# Fitting a minibinder to ribosomal RNA small subunit methyltransferase D

The surface this binder covers is a patch of helix, strand edge and adjoining loops on ribosomal RNA small subunit methyltransferase D from Gammaproteobacteria. The binder is a helical protein of 81 residues that meets the patch with its second and third helices.

Target sequence: MPKAPQRSRPKNIKQAGNNKSDKNTGGTSQLRIIGGQWRSRKLQFTSAEGLRPTGDRIRETLFNWLAAEIPGAHCLDLFAGSGALGIEALSRGAASCDFVELNHEAAAQIRQHLSTLNAEHGQVFCQTAKTYLENSQKHYDIIFLDPPFNKEHIDEIKSVLNTLINKDGLIYLEHAKNEEISLPENWTAEKQKTTGEVVYSTWRITC

Starting binder: MEELIELMKKLIKMFEEVDFENISKEEIRELFNLYNEVFNLYYKYKALYEKGEIDEDMSEYKKSKEKLKDYHEELIKAAEQ

The two are predicted to dock like this:
Amino acid sequence: MPKAPQRSRPKNIKQAGNNKSDKNTGGTSQLRIIGGQWRSRKLQFTSAEGLRPTGDRIRETLFNWLAAEIPGAHCLDLFAGSGALGIEALSRGAASCDFVELNHEAAAQIRQHLSTLNAEHGQVFCQTAKTYLENSQKHYDIIFLDPPFNKEHIDEIKSVLNTLINKDGLIYLEHAKNEEISLPENWTAEKQKTTGEVVYSTWRITC
Amino acid sequence: MEELIELMKKLIKMFEEVDFENISKEEIRELFNLYNEVFNLYYKYKALYEKGEIDEDMSEYKKSKEKLKDYHEELIKAAEQ
Repeated sequence: MPKAPQRSRPKNIKQAGNNKSDKNTGGTSQLRIIGGQWRSRKLQFTSAEGLRPTGDRIRETLFNWLAAEIPGAHCLDLFAGSGALGIEALSRGAASCDFVELNHEAAAQIRQHLSTLNAEHGQVFCQTAKTYLENSQKHYDIIFLDPPFNKEHIDEIKSVLNTLINKDGLIYLEHAKNEEISLPENWTAEKQKTTGEVVYSTWRITC
Repeated sequence: MEELIELMKKLIKMFEEVDFENISKEEIRELFNLYNEVFNLYYKYKALYEKGEIDEDMSEYKKSKEKLKDYHEELIKAAEQ
């Protein structure tokens, strides 16, 4: 089964992840690591049609923004999917990255990739983001919040995120251009860009 | 490999003894932690086997893996209740 929670996911994911040039005949696609110690490595993943990792250009822009923040950082990839963001962070010198992914097959693929890369500081948690956040006692410098998001999921987790983020930590947020997002007042926007129908942004968290 | 086998047996026994209808938050946390530890280790050994660095074929653990995945789905349901 592809990824993600039922009905609340598939239609929106299909729309966001459609790729005209790549027919999903075997469900196999590639993730390219852009920079860091594993740059140019290509990892294969299996996904349902309409589920795609964050594109190379968005990831390149994001990690240019984060260049000073990533080395030594403890990262959380909360809606990991293919693991593209967390793997890139580890490649660029993050001290650790935890990956949260509910879909068994997607979680297994991330685990396989981490083992293939000998990425000793990555761990995968196969559970919902809500359950992970409620049970975690860890603190993070950078948290990636990547679709599939909707307003309900953000509202459920945003107060808990404040308790898990370190002082002056960063949150990466990706959402649809026409999606209205209400964020806590202590989140201060630092970078934002719109590419096509996607808005991606970083937010500094003040205690 | 002995570490993986022992952890899988421990996890299966813990799941067999749990009452999912009355499971505590502490039990949920412990089961998720051990489940994730087992599967992170499983894929580490699977990668070593595929690289030719160990000889043990991971396919012999398929029945245990599927049983654990079934329990894990029950745990997810319990954690969301």

On the target, one helix presents H104, A108, R111, Q112 and S115. Beside it runs a strand carrying V124, F125 and C126, followed by Q127 in a loop and by T131 and N135 in another helix.

All structures and binding outcomes here come from computation, not experiment. Every mutation is in the binder, and each mutant is built from and compared with the incumbent, the best design so far.

## 1. E80S

E80, near the end of helix 3, only grazes target T128. What happens when it shrinks to serine?

Result: The mutant is predicted to bind better and becomes the incumbent. S80 makes no lasting target contact, so the contacts leave the gain unexplained.

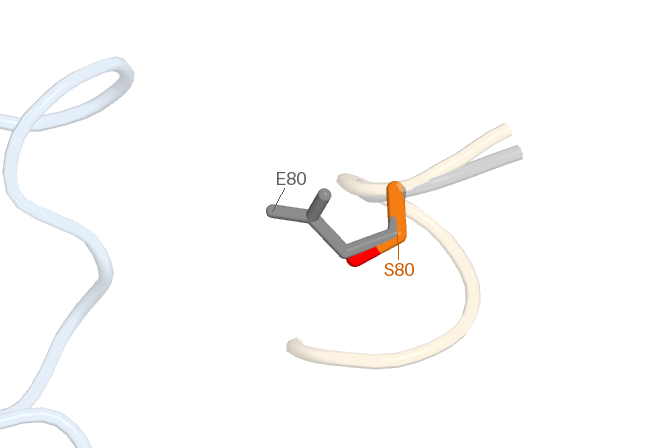
E80S, with the old binder laid onto the new pose and no target residue near enough to draw; close-ups show old side chains gray, new ones orange and target residues blue. These views use one predicted model apiece and draw its polar contacts as dashes; some don't hold up in repeat predictions, and the text doesn't count them.

## 2. I12L and S64V

Neither I12 in helix 1 nor S64 in helix 3 keeps contact with the target. Can changing them matter?

Result: The modelled interface improves, and both mutations are kept. Neither new residue engages the target, so one or both may act through the binder's own fold.

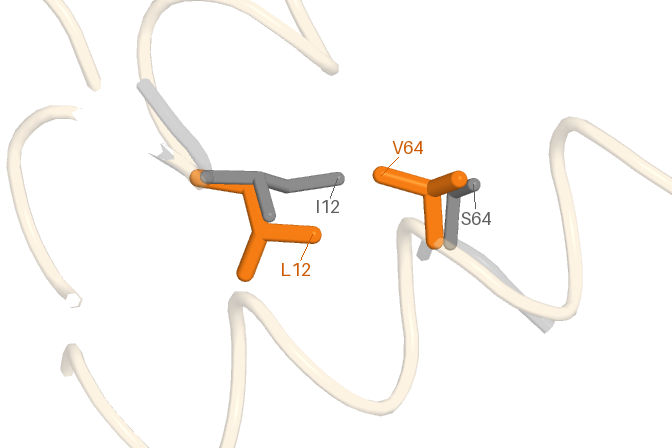
I12L and S64V, with no target residue near enough to draw.

## 3. K44R

K44, in helix 2, hydrogen-bonds through its backbone to target S115. Does exchanging one positive side chain for another change anything?

Result: The exchange is predicted to be advantageous and is carried forward. R44 hydrogen-bonds to the backbone of target G122, perhaps helped by arginine's longer reach and extra donors.

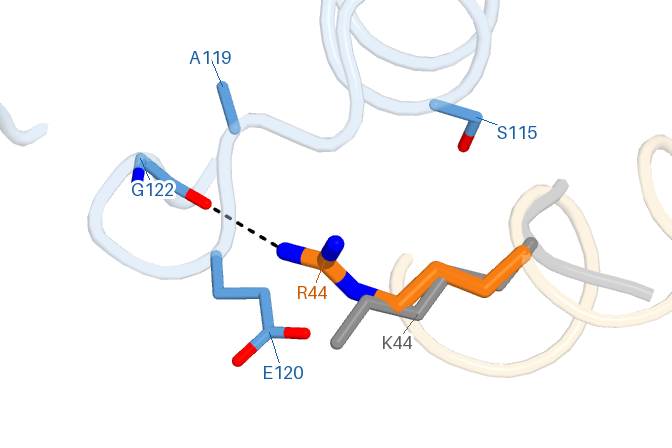
K44R with target S115, A119, E120 and G122.

## 4. F39D

F39, in helix 2, lies against target R111. How does a negative charge compare with an aromatic ring here?

Result: The mutant is expected to be a much weaker binder and is dropped. D39 forms a salt bridge with R111, and binder E50 gains a hydrogen bond to target Q112. These apparently cannot repay losing the ring's broad surface and stripping water from a carboxylate.

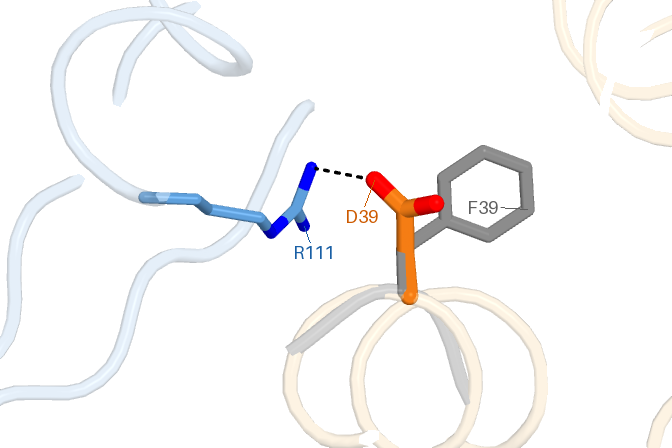
F39D beside target R111.

## 5. F32N

F32, in helix 2, rests on target Q127 and T131. What does a smaller, polar residue do in its place?

Result: The mutation is predicted to be tolerated, without clear gain, so the incumbent stays. N32 only brushes those partners, and binder H72 and E73 lose their packing against target H104, seemingly at little cost in this design.

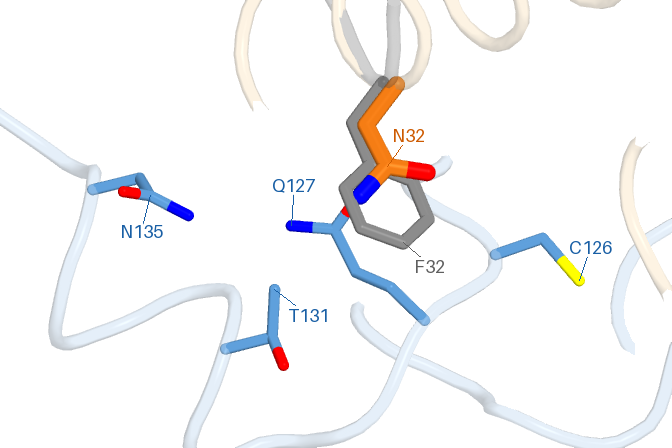
F32N with target C126, Q127, T131 and N135.

## 6. R44G and E73L

R44 bonds to the backbone of target G122, while E73 in helix 3 leans on target H104. What follows when they become glycine and leucine?

Result: The modelled interface deteriorates sharply, and neither mutation is kept. The binder shifts, with G44 just skimming S115 and L73 still against H104. Glycine removes a side chain and may loosen helix 2, but the two effects cannot be separated.

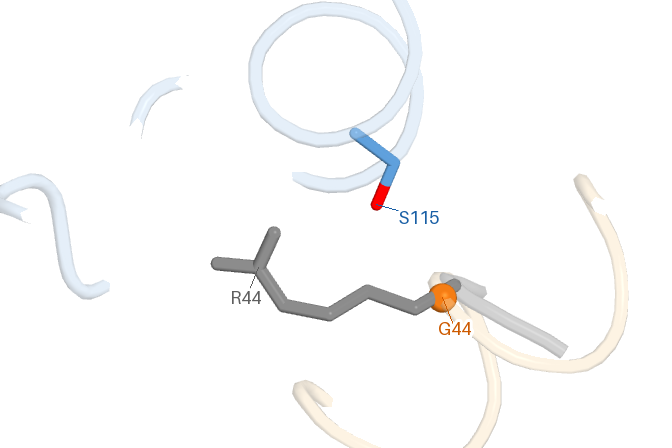
R44G near target S115, with the old binder laid onto the new pose.

## 7. R29K and A47V

Toward opposite ends of helix 2, R29 lies against target N135 and A47 scarcely reaches target Q112 and S115. How do lysine and valine fare?

Result: This mutant is expected to be a stronger binder and takes over as incumbent. K29 retains N135, and V47 settles against S115. Target Q112 gains packing from binder Y43 and a hydrogen bond from binder E50. Valine may fill spare room, though neither mutation is tested alone.

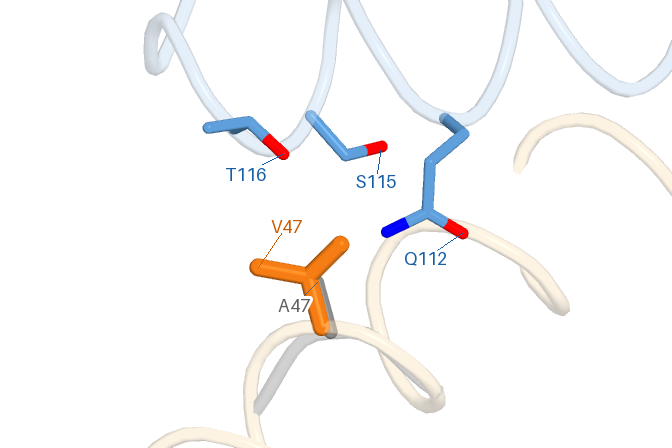
A47V with target Q112, S115 and T116.

## 8. F39W and Y43F

F39 contacts target R111. Y43, a turn along helix 2, covers target A108, R111 and Q112, and its backbone bonds to S115. Are aromatic residues interchangeable here?

Result: The pair is predicted to be severely damaging and is discarded. Both rings keep their packing partners, but the S115 bond goes. Binder Y35 gains a hydrogen bond to target H104 as H72 and E73 lose hold of it, suggesting a disturbance that spreads to helix 3.

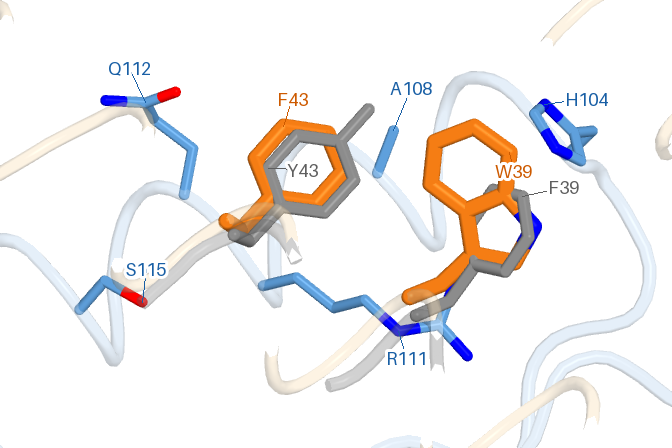
F39W and Y43F with target H104, A108, R111, Q112 and S115.

## 9. F32N

F32 still rests on target Q127 and T131, but the incumbent now carries K29 and V47. What does asparagine do in this setting?

Result: The mutant is predicted to bind worse and is set aside. N32 again makes only glancing contact, and binder E73 loses target H104. The contacts do not explain the difference from mutant 5, but a mutation's effect can depend on the surrounding sequence.

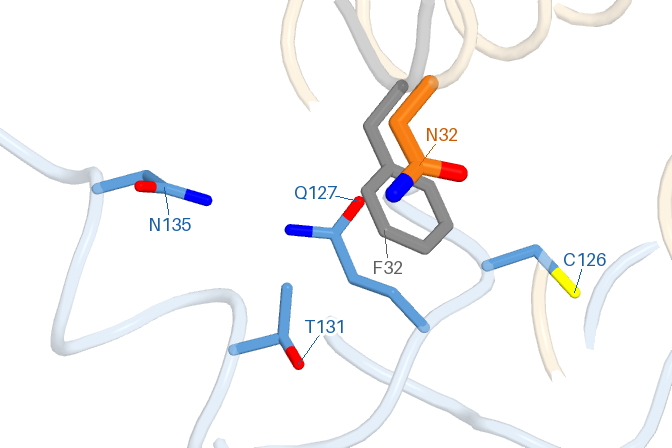
F32N alongside target C126, Q127, T131 and N135.

## 10. N40V and E73Q

N40, in helix 2, hydrogen-bonds to target R111 and the backbone of V124, while E73 contacts target H104. What comes of valine and glutamine here?

Result: Predicted binding is far worse, and the incumbent stands. The binder adopts a different pose, with V40 against target P71 and Q73 grazing target K191. Valine's side chain cannot hydrogen-bond, which plausibly removes an anchor, although E73Q may contribute.

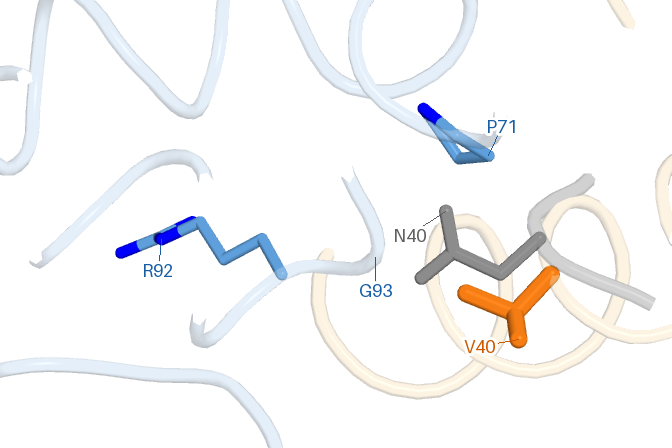
N40V with target P71, R92 and G93, the old binder laid onto the new pose.

## 11. Y43F and K46L

Y43 contacts target A108, R111, Q112 and S115, and its helix neighbour K46 hydrogen-bonds to Q112. What if both side chains lose their polar tips?

Result: The modelled interface deteriorates greatly, so both mutations are dropped. F43 keeps only A108 and R111, and L46 finds no stable partner. Losing the Q112 contacts may matter, as may Y43F itself, which also appears in mutant 8 but never alone.

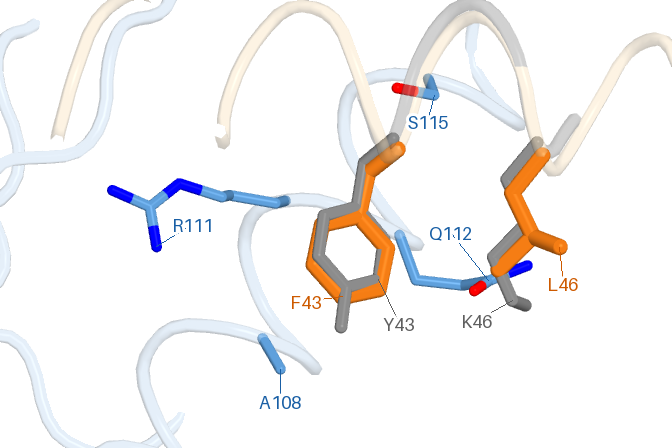
Y43F and K46L with target A108, R111, Q112 and S115.

## 12. Y35H

Y35, in helix 2, makes only faint contact with target H104 and C126. Can histidine stand in?

Result: The mutation is predicted to be highly damaging and is not kept. The binder can no longer be placed reliably on the target. Such light contacts do not explain this; tyrosine may support the binder's own helix packing.

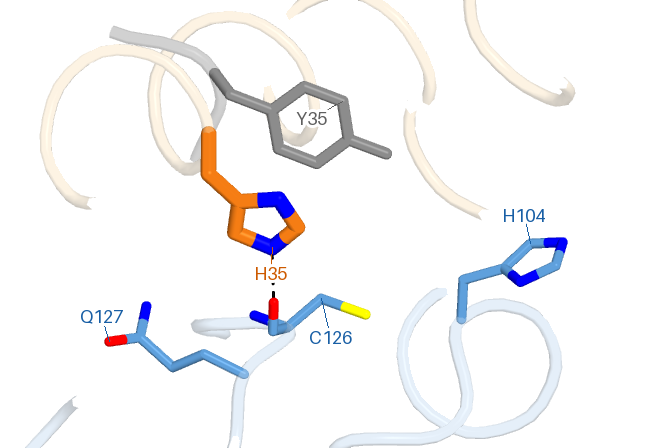
Y35H with target H104, C126 and Q127.

## 13. Y35R and E73D

Y35 skims target H104 and C126, and E73 lies against H104. What about a long positive residue at 35 and a shorter acid at 73?

Result: A far weaker binder is expected, and the incumbent remains. Again no dependable pose emerges. This fits a need for tyrosine at 35, though E73D may share the blame.

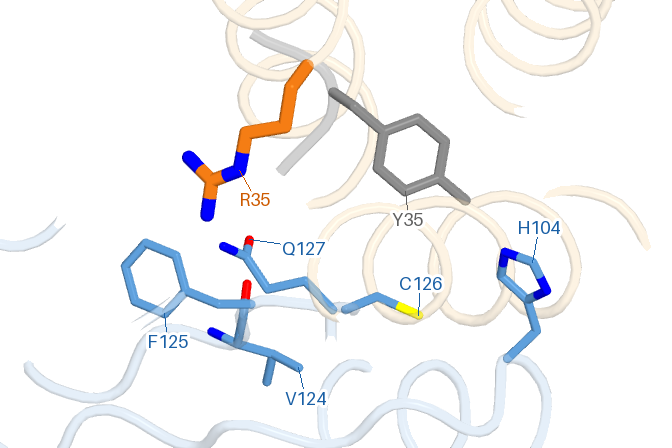
Y35R laid onto the earlier design's pose, with target H104, V124, F125, C126 and Q127.

## 14. E73K

E73 sits against target H104. Does reversing its charge matter?

Result: Predicted binding is about unchanged, so E73 stays. K73 also rests on H104, while binder K69 loses its contact there. The length of the side chain may count for more than its charge.

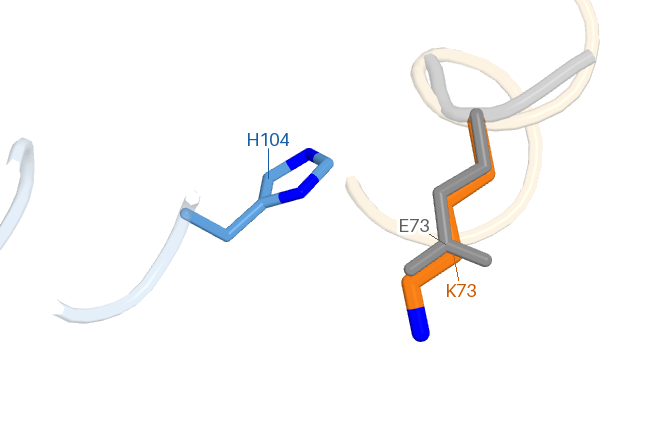
E73K beside target H104.

## 15. F32L and N40D

F32 covers target Q127 and T131, and N40 bonds to target R111 and the V124 backbone. How do leucine and aspartate compare?

Result: The mutant is predicted to bind better and becomes the incumbent. D40 forms a salt bridge with R111 and keeps the V124 bond. L32 lightly touches Q127, T131 and N135, and binder I76 gains contact with Q127. Adding charge while preserving asparagine's shape is a plausible benefit, but the credit belongs to the pair.

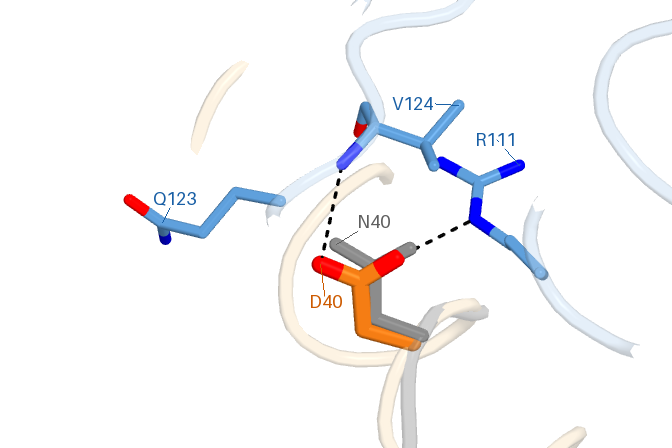
N40D with target R111, Q123 and V124, the old binder laid onto the new pose.

## 16. I76M

I76, in helix 3, nestles against target L102 and Q127. What does a more flexible, unbranched side chain do?

Result: Methionine is predicted to be tolerated but offers no clear advantage, and I76 stays. M76 touches the same residues, suggesting that either hydrophobic shape fits.

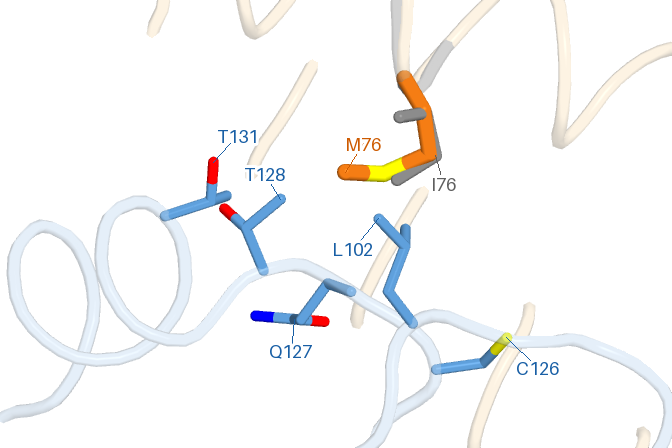
I76M with target L102, C126, Q127, T128 and T131.

## What this target wants from a binder

The best design is mutant 15, predicted to bind far better than the start, with a confidently modelled interface. It carries I12L, R29K, F32L, N40D, K44R, A47V, S64V and E80S.

Final binder: MEELIELMKKLLKMFEEVDFENISKEEIKELLNLYNEVFDLYYRYKVLYEKGEIDEDMSEYKKVKEKLKDYHEELIKAASQ

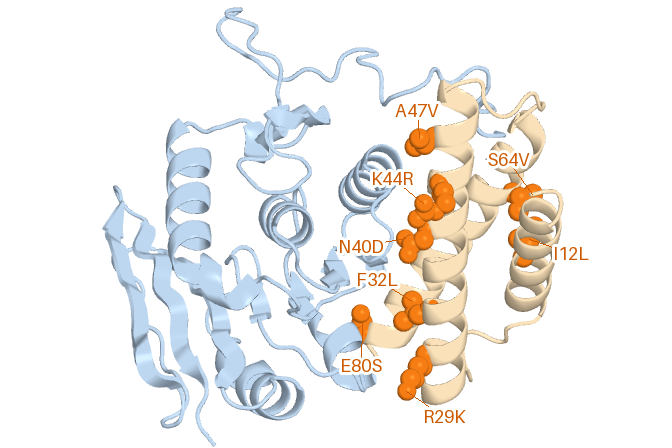
The whole final complex, with the target pale blue, the binder pale orange and side chains that differ from the start as orange spheres.

The predictions favor surrounding target R111 with both rings and polar partners from helix 2. Binder F39 and Y43 lie against it, D40 supplies a salt bridge, and N36, never mutated here, adds a hydrogen bond. The two short polar residues also bond to the target strand's backbone, D40 at V124 and N36 at C126. Placement matters: an acid facing R111 belongs to the best design at position 40, yet is predicted to be very damaging at 39.

Around this centre, the favored design offers long polar side chains, K46 and E50, to target Q112, with V47 and the R44 backbone meeting S115 and K29 reaching N135. From helix 3, K69, H72 and E73 gather around target H104, while a hydrophobic residue at 76 covers target L102 and Q127.

The predictions argue against replacing Y35, despite its slight contact, and give no reason to put asparagine at 32. On the less certain evidence of paired mutations, they also disfavor valine at 40, glycine at 44, leucine at 46 and changing the rings at 39 and 43.